# Substitutions in a minibinder against a DPANN Nudix hydrolase

An acidic protein surface poses a chemical problem: its carboxylates are well hydrated, and a binder that covers them must replace that water with suitable partners. The site on this Nudix hydrolase domain-containing protein, from the DPANN group of archaea, mixes such groups with basic, polar and hydrophobic side chains. The starting design was a helical minibinder of 70 residues.

Target sequence: MVEKFIDIVDEEDNVTGKATYEEIMDKGLIFRAANVFVFNSKGELFVHKRSRNLSTFPGMYDVKMGGIVDSGESYDEAAVRELKEESRIENIELEFLFTFKFRSSKYKNNRKVYKCVYDGDITLQEEEIEEGRFMTIEETKKLIEEGKVSESAVEVFKEYLRKRKTL

Starting binder sequence: MTDEEIVRAYVEKTFPSLYPLARPNGKSKEQGMREGYAFLLAVYRRLKERGELPKNPEKYLYHRLRRLFQ

Modelled complex:
Amino acid sequence: MVEKFIDIVDEEDNVTGKATYEEIMDKGLIFRAANVFVFNSKGELFVHKRSRNLSTFPGMYDVKMGGIVDSGESYDEAAVRELKEESRIENIELEFLFTFKFRSSKYKNNRKVYKCVYDGDITLQEEEIEEGRFMTIEETKKLIEEGKVSESAVEVFKEYLRKRKTL
Amino acid sequence: MTDEEIVRAYVEKTFPSLYPLARPNGKSKEQGMREGYAFLLAVYRRLKERGELPKNPEKYLYHRLRRLFQ
């Protein structure tokens, strides 16, 4: 049976129950997500353009892979799973970077943010991603300045840049 | 079962309503259901055609559908 529940959490990231996605959105509940920055050995970040058919941020750029953590799944497990499902990257070391709280009018989640270094070809999930390429950090900043990057991606990327000064 | 019947069964079992997908963009429940089915059917057919269906297609499609909100 496919698990249709998502763990809900409090502000301190304690699991307080389970809910369906519909309940989470209707009630403004906090869930967990994992994000992965994919860098190559040159220090360039994999940036990808969201399909124009997606219901959120259609046609905008994103700087991370990832998604919602299943009920009973760890952050680490979700990061590995989502990376594989979105890009077919597997058998790769993920480095934990930081935790991040995303709070918007649309949804709320607590995140663990990871990175990996990958120099191979990336096989994109075609229905979700129109195109992607490795970009320098400066090129990524320029896309943000041009308003082309999704709100969620801008927030987590800015946190990465801030933390990078002390990492 | 047809591909359409298979994907519909997955959605109905896991996501009784696709309306949460449509709500942030002002779409009706019917529009959300239609768009969600079309998306998942496209994914299913592409993977099936290429011999790339995962061992548990229902769980894979569930994860992809949830990603639409991120």

All structures and binding effects described here came from computation, with none measured. Each variant was built on the best design so far and compared with it.

## N25P+R46K

In the N25P+R46K variant, the binder's predicted hold on the target was weaker. Binder K46 still reached target E126 and E127, forming salt bridges with both. In the first helix, P25 lost asparagine's faint contact with target S55 and T56, and nearby R23 lost its salt bridge to target D26. Proline may have disturbed that helix, although the two substitutions could not be separated.

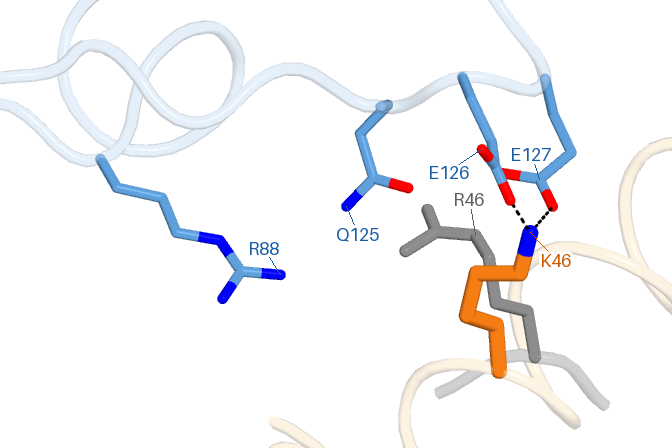
R46K beside target R88, E126 and E127, with the old side chain gray, the new one orange and target residues blue. Throughout, dashed lines are the polar contacts of just the one model drawn; the text goes by what most predictions agree on, which may be fewer bonds.

## R64V+R67Y

Modelled binding after R64V+R67Y moved sharply downward, and no reliable bound arrangement emerged. In the starting binder's third helix, R64 had formed salt bridges with target E82, E85, E86 and E128, and R67 with target D62 and E86. Neither valine nor tyrosine carries a positive charge, so this acidic cluster probably lost essential partners.

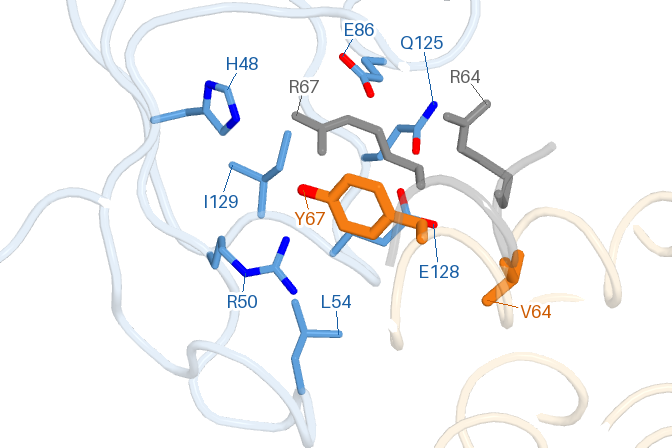
R64V and R67Y with target R50, L54, E86 and E128.

## K13E

Against the best design so far, the K13E variant won on predicted affinity and was carried forward. Binder K13, in the first helix, had no lasting target contact, and E13 only grazed target M1 and K4. Elsewhere, binder R64 settled against target E85, and R66 against target Y21. So faint a contact at the substituted position did not clearly explain the gain.

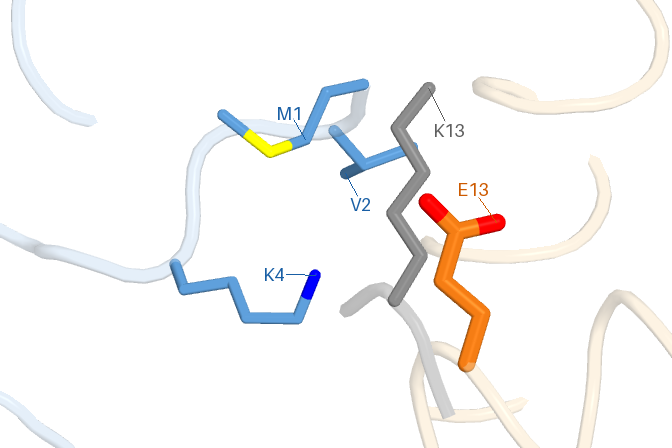
K13E near target M1, V2 and K4.

## E58V+R64H

With E58V+R64H, computed binding was greatly diminished, and the binder could not be placed with confidence. Binder E58, in the third helix, had merely brushed target V2, whereas R64 had bridged to target E82, E85 and E128. Histidine is shorter than arginine and mostly neutral, making the loss of R64 the likelier cause.

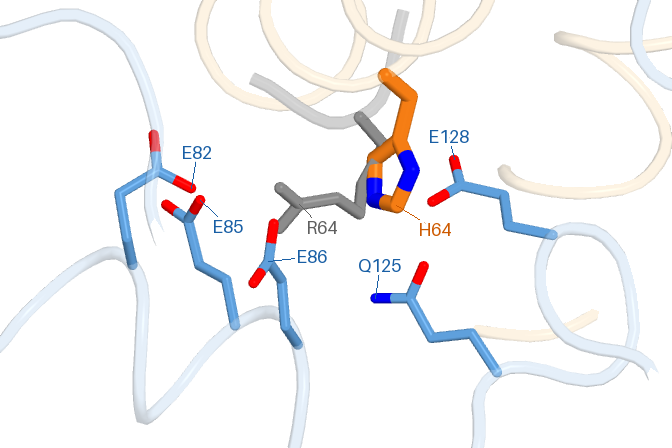
R64H among target E82, E85, E86 and E128.

## R66H+R67Y

Carrying R66H+R67Y, the binder was expected to attach less firmly. Binder H66 kept contact with target Y21 and I68 but lacked arginine's salt bridge to D70 and hydrogen bond to the I68 backbone. Binder Y67 hydrogen-bonded to target R50 and lay against L54, while the salt bridge to E86 disappeared. The new contacts apparently could not repay the lost charge pairs.

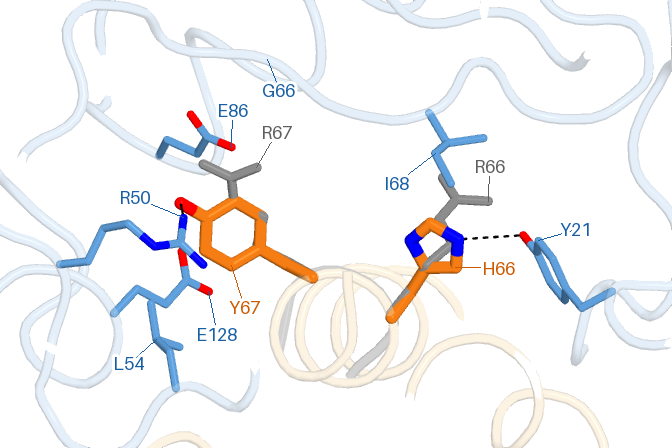
R66H and R67Y with target Y21, R50, L54, I68 and E86.

## L21M+R46M

The model suggested that L21M+R46M may well bind far less tightly than the best design so far. In the binder's first helix, L21 had rested on target Y21 and I68; methionine reached only Y21. In the second helix, M46 gave up arginine's hydrogen bond to target Q125 and salt bridge to E127. Both a hydrophobic fit and a polar anchor were eroded, and either could have mattered.

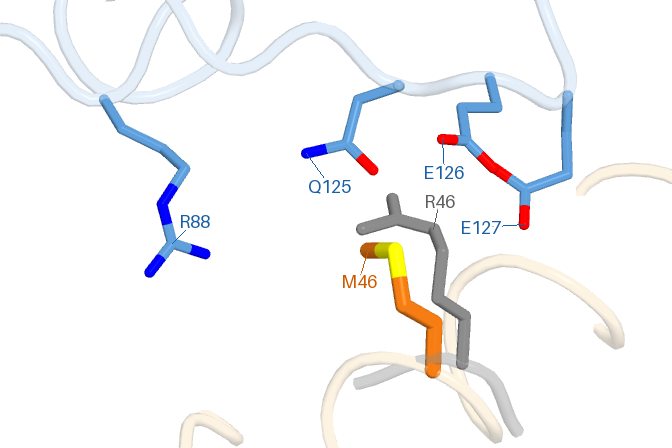
R46M beside target R88, Q125, E126 and E127.

## K59I+R64F

The predicted hold of K59I+R64F on the target was much weaker. Binder I59 traded lysine's marginal contact with target D70 for packing against V2. Binder F64 leaned on target Q125 and E128 but could form no salt bridges. Although binder R67 took over target E82 and E85, an uncharged ring appeared to be a poor replacement among these carboxylates.

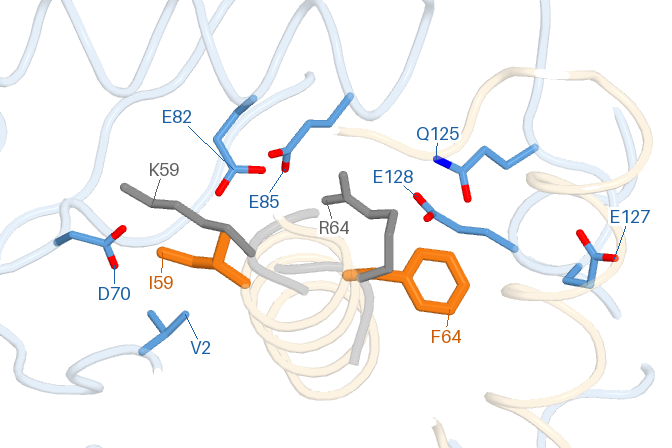
K59I and R64F with target V2, D70, E82, E85 and E128.

## L21G+R23L

After L21G+R23L, modelled binding fell. Glycine removed the binder's leucine contact with target Y21 and I68, and L23 could not maintain arginine's salt bridge to target D26. Binder S17 gained a backbone hydrogen bond with target E22, suggesting that the first helix had shifted into a less favorable position.

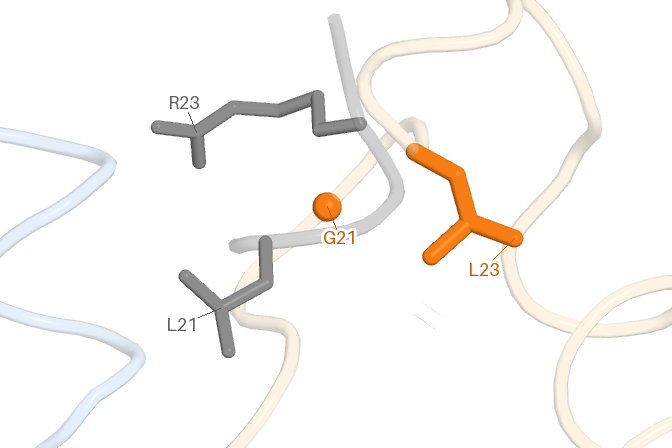
L21G and R23L, with the old binder laid onto the new pose and no target residue near enough to draw.

## R66Y+L68Y

The R66Y+L68Y variant lost to the best design so far on predicted affinity. Binder Y66 covered target Y21 and I68 but dropped arginine's hydrogen bonds and its salt bridge to D70. Near the end of the third helix, binder Y68 extended leucine's contact with target L54 to include S55. Position 66 was thus the more plausible source of the loss.

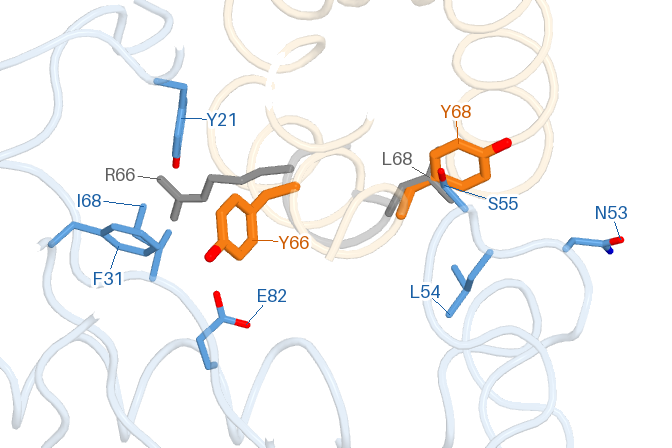
R66Y and L68Y with target Y21, L54, S55 and I68.

## R66M

With R66M, computed binding was diminished. This substitution isolated binder position 66. Methionine preserved the packing against target Y21 and I68, but it lost the hydrogen bonds to both and the salt bridge to D70. Together with the histidine and tyrosine variants, this implied that arginine's charged tip mattered, despite its closeness to target R81.

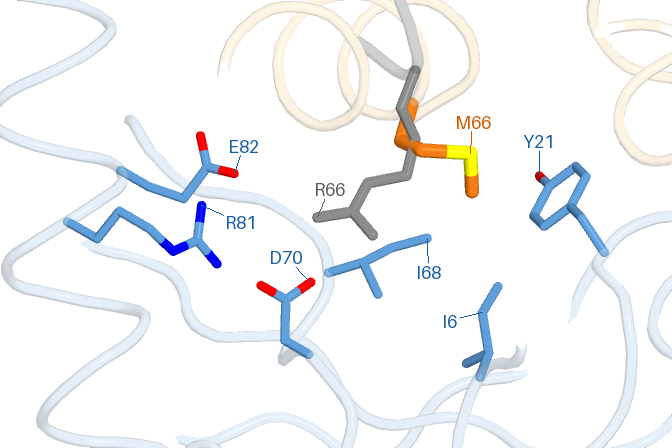
R66M among target Y21, I68, D70 and R81.

## A22S+F39L

A binder carrying A22S+F39L was predicted to attach less firmly. In its second helix, F39 had spanned target E127 and E128, whereas leucine reached only E127. Binder S22, in place of an alanine that skimmed target S55, made a backbone hydrogen bond to target D26, while binder P20 and L21 came away from target Y21. Lost packing in either helix could have been responsible.

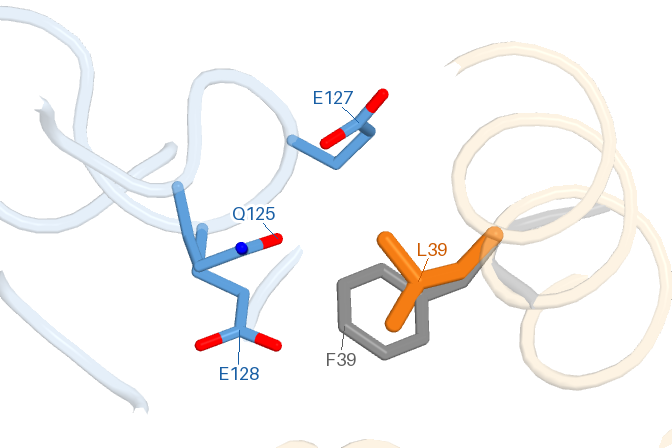
F39L beside target Q125, E127 and E128.

## E13R+L68F

By prediction, E13R+L68F may well bind about as tightly as the best design so far, which was retained. Binder R13 made only glancing contact with target K4, and F68 added target N53 and S55 to leucine's packing against L54. Unless the substitutions offset each other, neither the charge at position 13 nor extra bulk at position 68 counted for much.

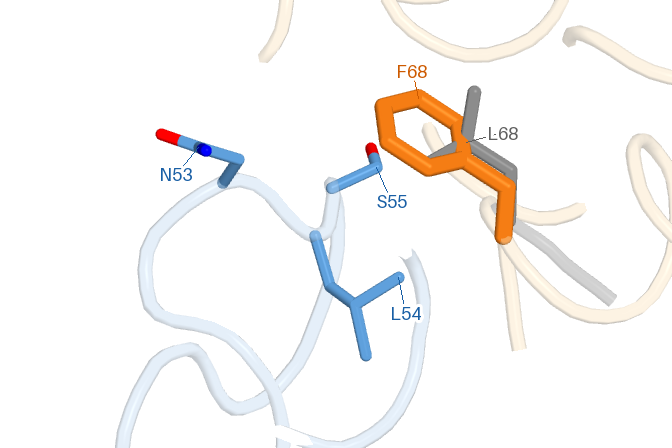
L68F against target N53, L54 and S55.

## E58R+L68N

In the E58R+L68N variant, the predicted hold was stronger, and both substitutions were carried forward. Binder R58 remained peripheral, just reaching target M1 and V2. Binder N68 kept the contact with target L54 and added hydrogen bonds to the side chain and backbone of S55. A small amide plausibly suited this polar loop, but neither substitution was tested alone. Binder R64 also exchanged target E82 for E127 as a partner.

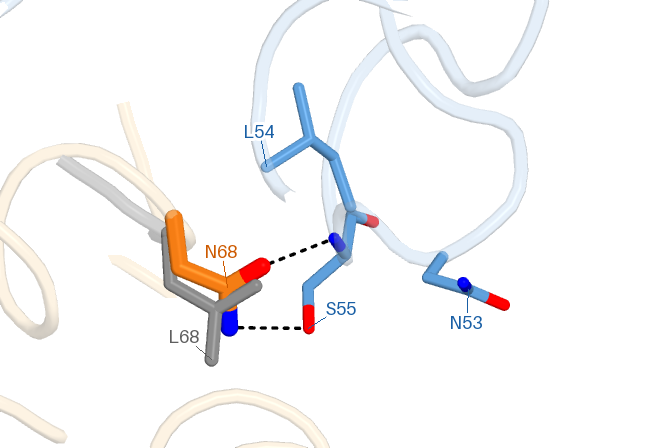
L68N against target N53, L54 and S55.

## L21A+H63R

Modelled binding after L21A+H63R dropped steeply. Binder A21 lost leucine's packing against target Y21 and I68, and R23 parted from target D26. In the third helix, binder H63 had hydrogen-bonded to target D70 and E85 while resting on R81. Arginine turned those bonds into salt bridges but put a positive charge beside R81. That repulsion may have compounded the loss of leucine.

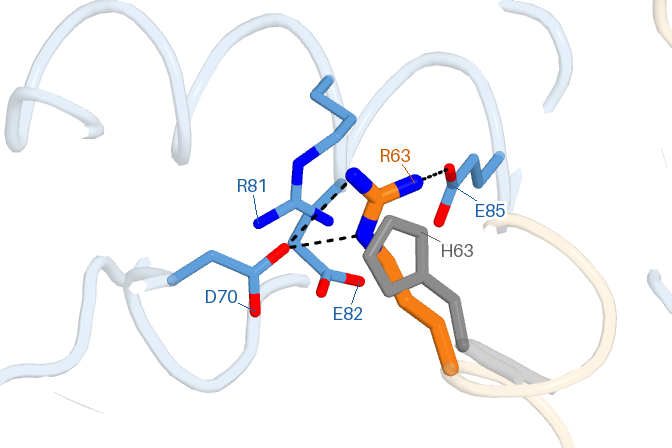
H63R among target D70, R81, E82 and E85.

## N25Y

Against the best design so far, N25Y lost on predicted affinity. Binder N25 had hydrogen-bonded to target K106; tyrosine replaced that bond with packing against T56, F57 and K106. Farther away, binder R66 lost its hydrogen bond to target Y21, and H63 its packing against D70. The larger ring may have been accommodated at the expense of contacts elsewhere.

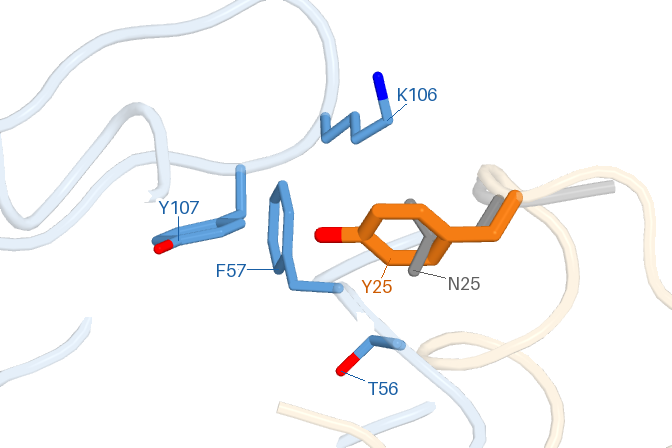
N25Y beside target T56, F57, K106 and Y107.

## L21R

With L21R, computed binding was greatly diminished. Binder R21 made a backbone hydrogen bond to target D26 but abandoned Y21 and I68. Binder R23 lost target D26, and P24 and N25 lost target K106. Like the methionine, glycine and alanine variants, this suggested that leucine's hydrophobic shape helped seat the first helix.

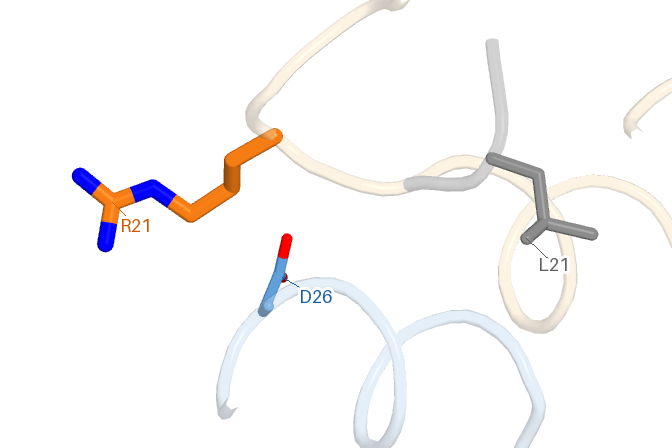
L21R near target D26, with the old binder laid onto the new pose.

## P24A+N25Y

Carrying P24A+N25Y, the binder was expected to attach more firmly, and this became the best design so far. Binder A24 made lighter contact with target K106 than proline had, while Y25 again lay against T56, F57 and K106. Since N25Y alone had lost ground, P24A made the difference in this background. Removing the rigid proline perhaps let the helix accommodate tyrosine, but P24A was never tested by itself.

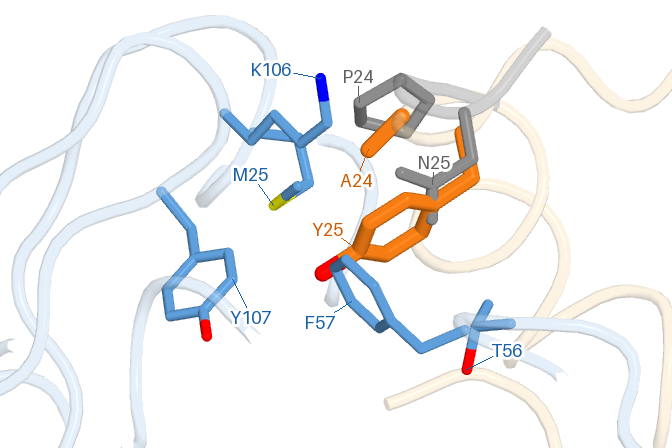
P24A and N25Y with target M25, T56, F57 and K106.

## R46Y+R64F

The model indicated that R46Y+R64F may well bind far less tightly, and it produced no dependable complex. Binder R46 had formed salt bridges with target E126 and E127, and R64 with E127 and E128. Aromatic rings probably left this acidic loop without the countercharges it needed.

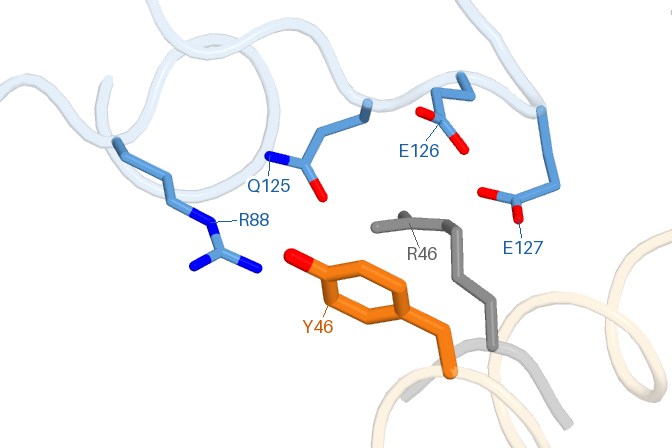
R46Y with target R88, Q125, E126 and E127, the variant laid onto the earlier design's pose.

## The final design

The best design overall combined K13E, P24A, N25Y, E58R and L68N. Its predicted binding was far better than that of the starting binder, and its interface was modelled with confidence.

Final binder sequence: MTDEEIVRAYVEETFPSLYPLARAYGKSKEQGMREGYAFLLAVYRRLKERGELPKNPRKYLYHRLRRNFQ

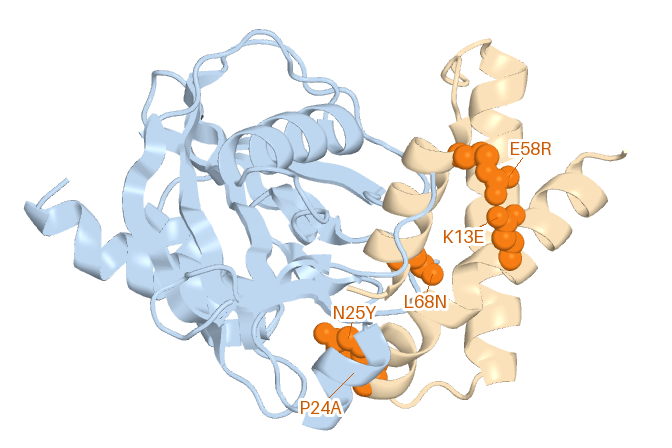
The final complex, with the target pale blue, the binder pale orange and side chains that differ from the start as orange spheres.

## What this target wants from a binder

The predictions favor long, positively charged side chains facing the target's acidic groups: binder R46 at E126 and E127, R64 at E127 and E128, R67 at E82, E85 and E128, and R66 at D70. Every variant lacking R64 fared far worse, although each carried another substitution. Only at position 66 was an arginine's contribution isolated.

Around these charges, the predictions favor binder L21 against target Y21, F39 across E127 and E128, R23 paired with D26, and H63 beside R81. The target loop from L54 to F57 appears to suit a hydrogen-bonding N68 and an aromatic Y25, the latter when accompanied by A24.

The changes to avoid, on these predictions, are neutral replacements for the arginines at the interface, loss of binder L21, and tyrosine at position 25 while proline remains at 24.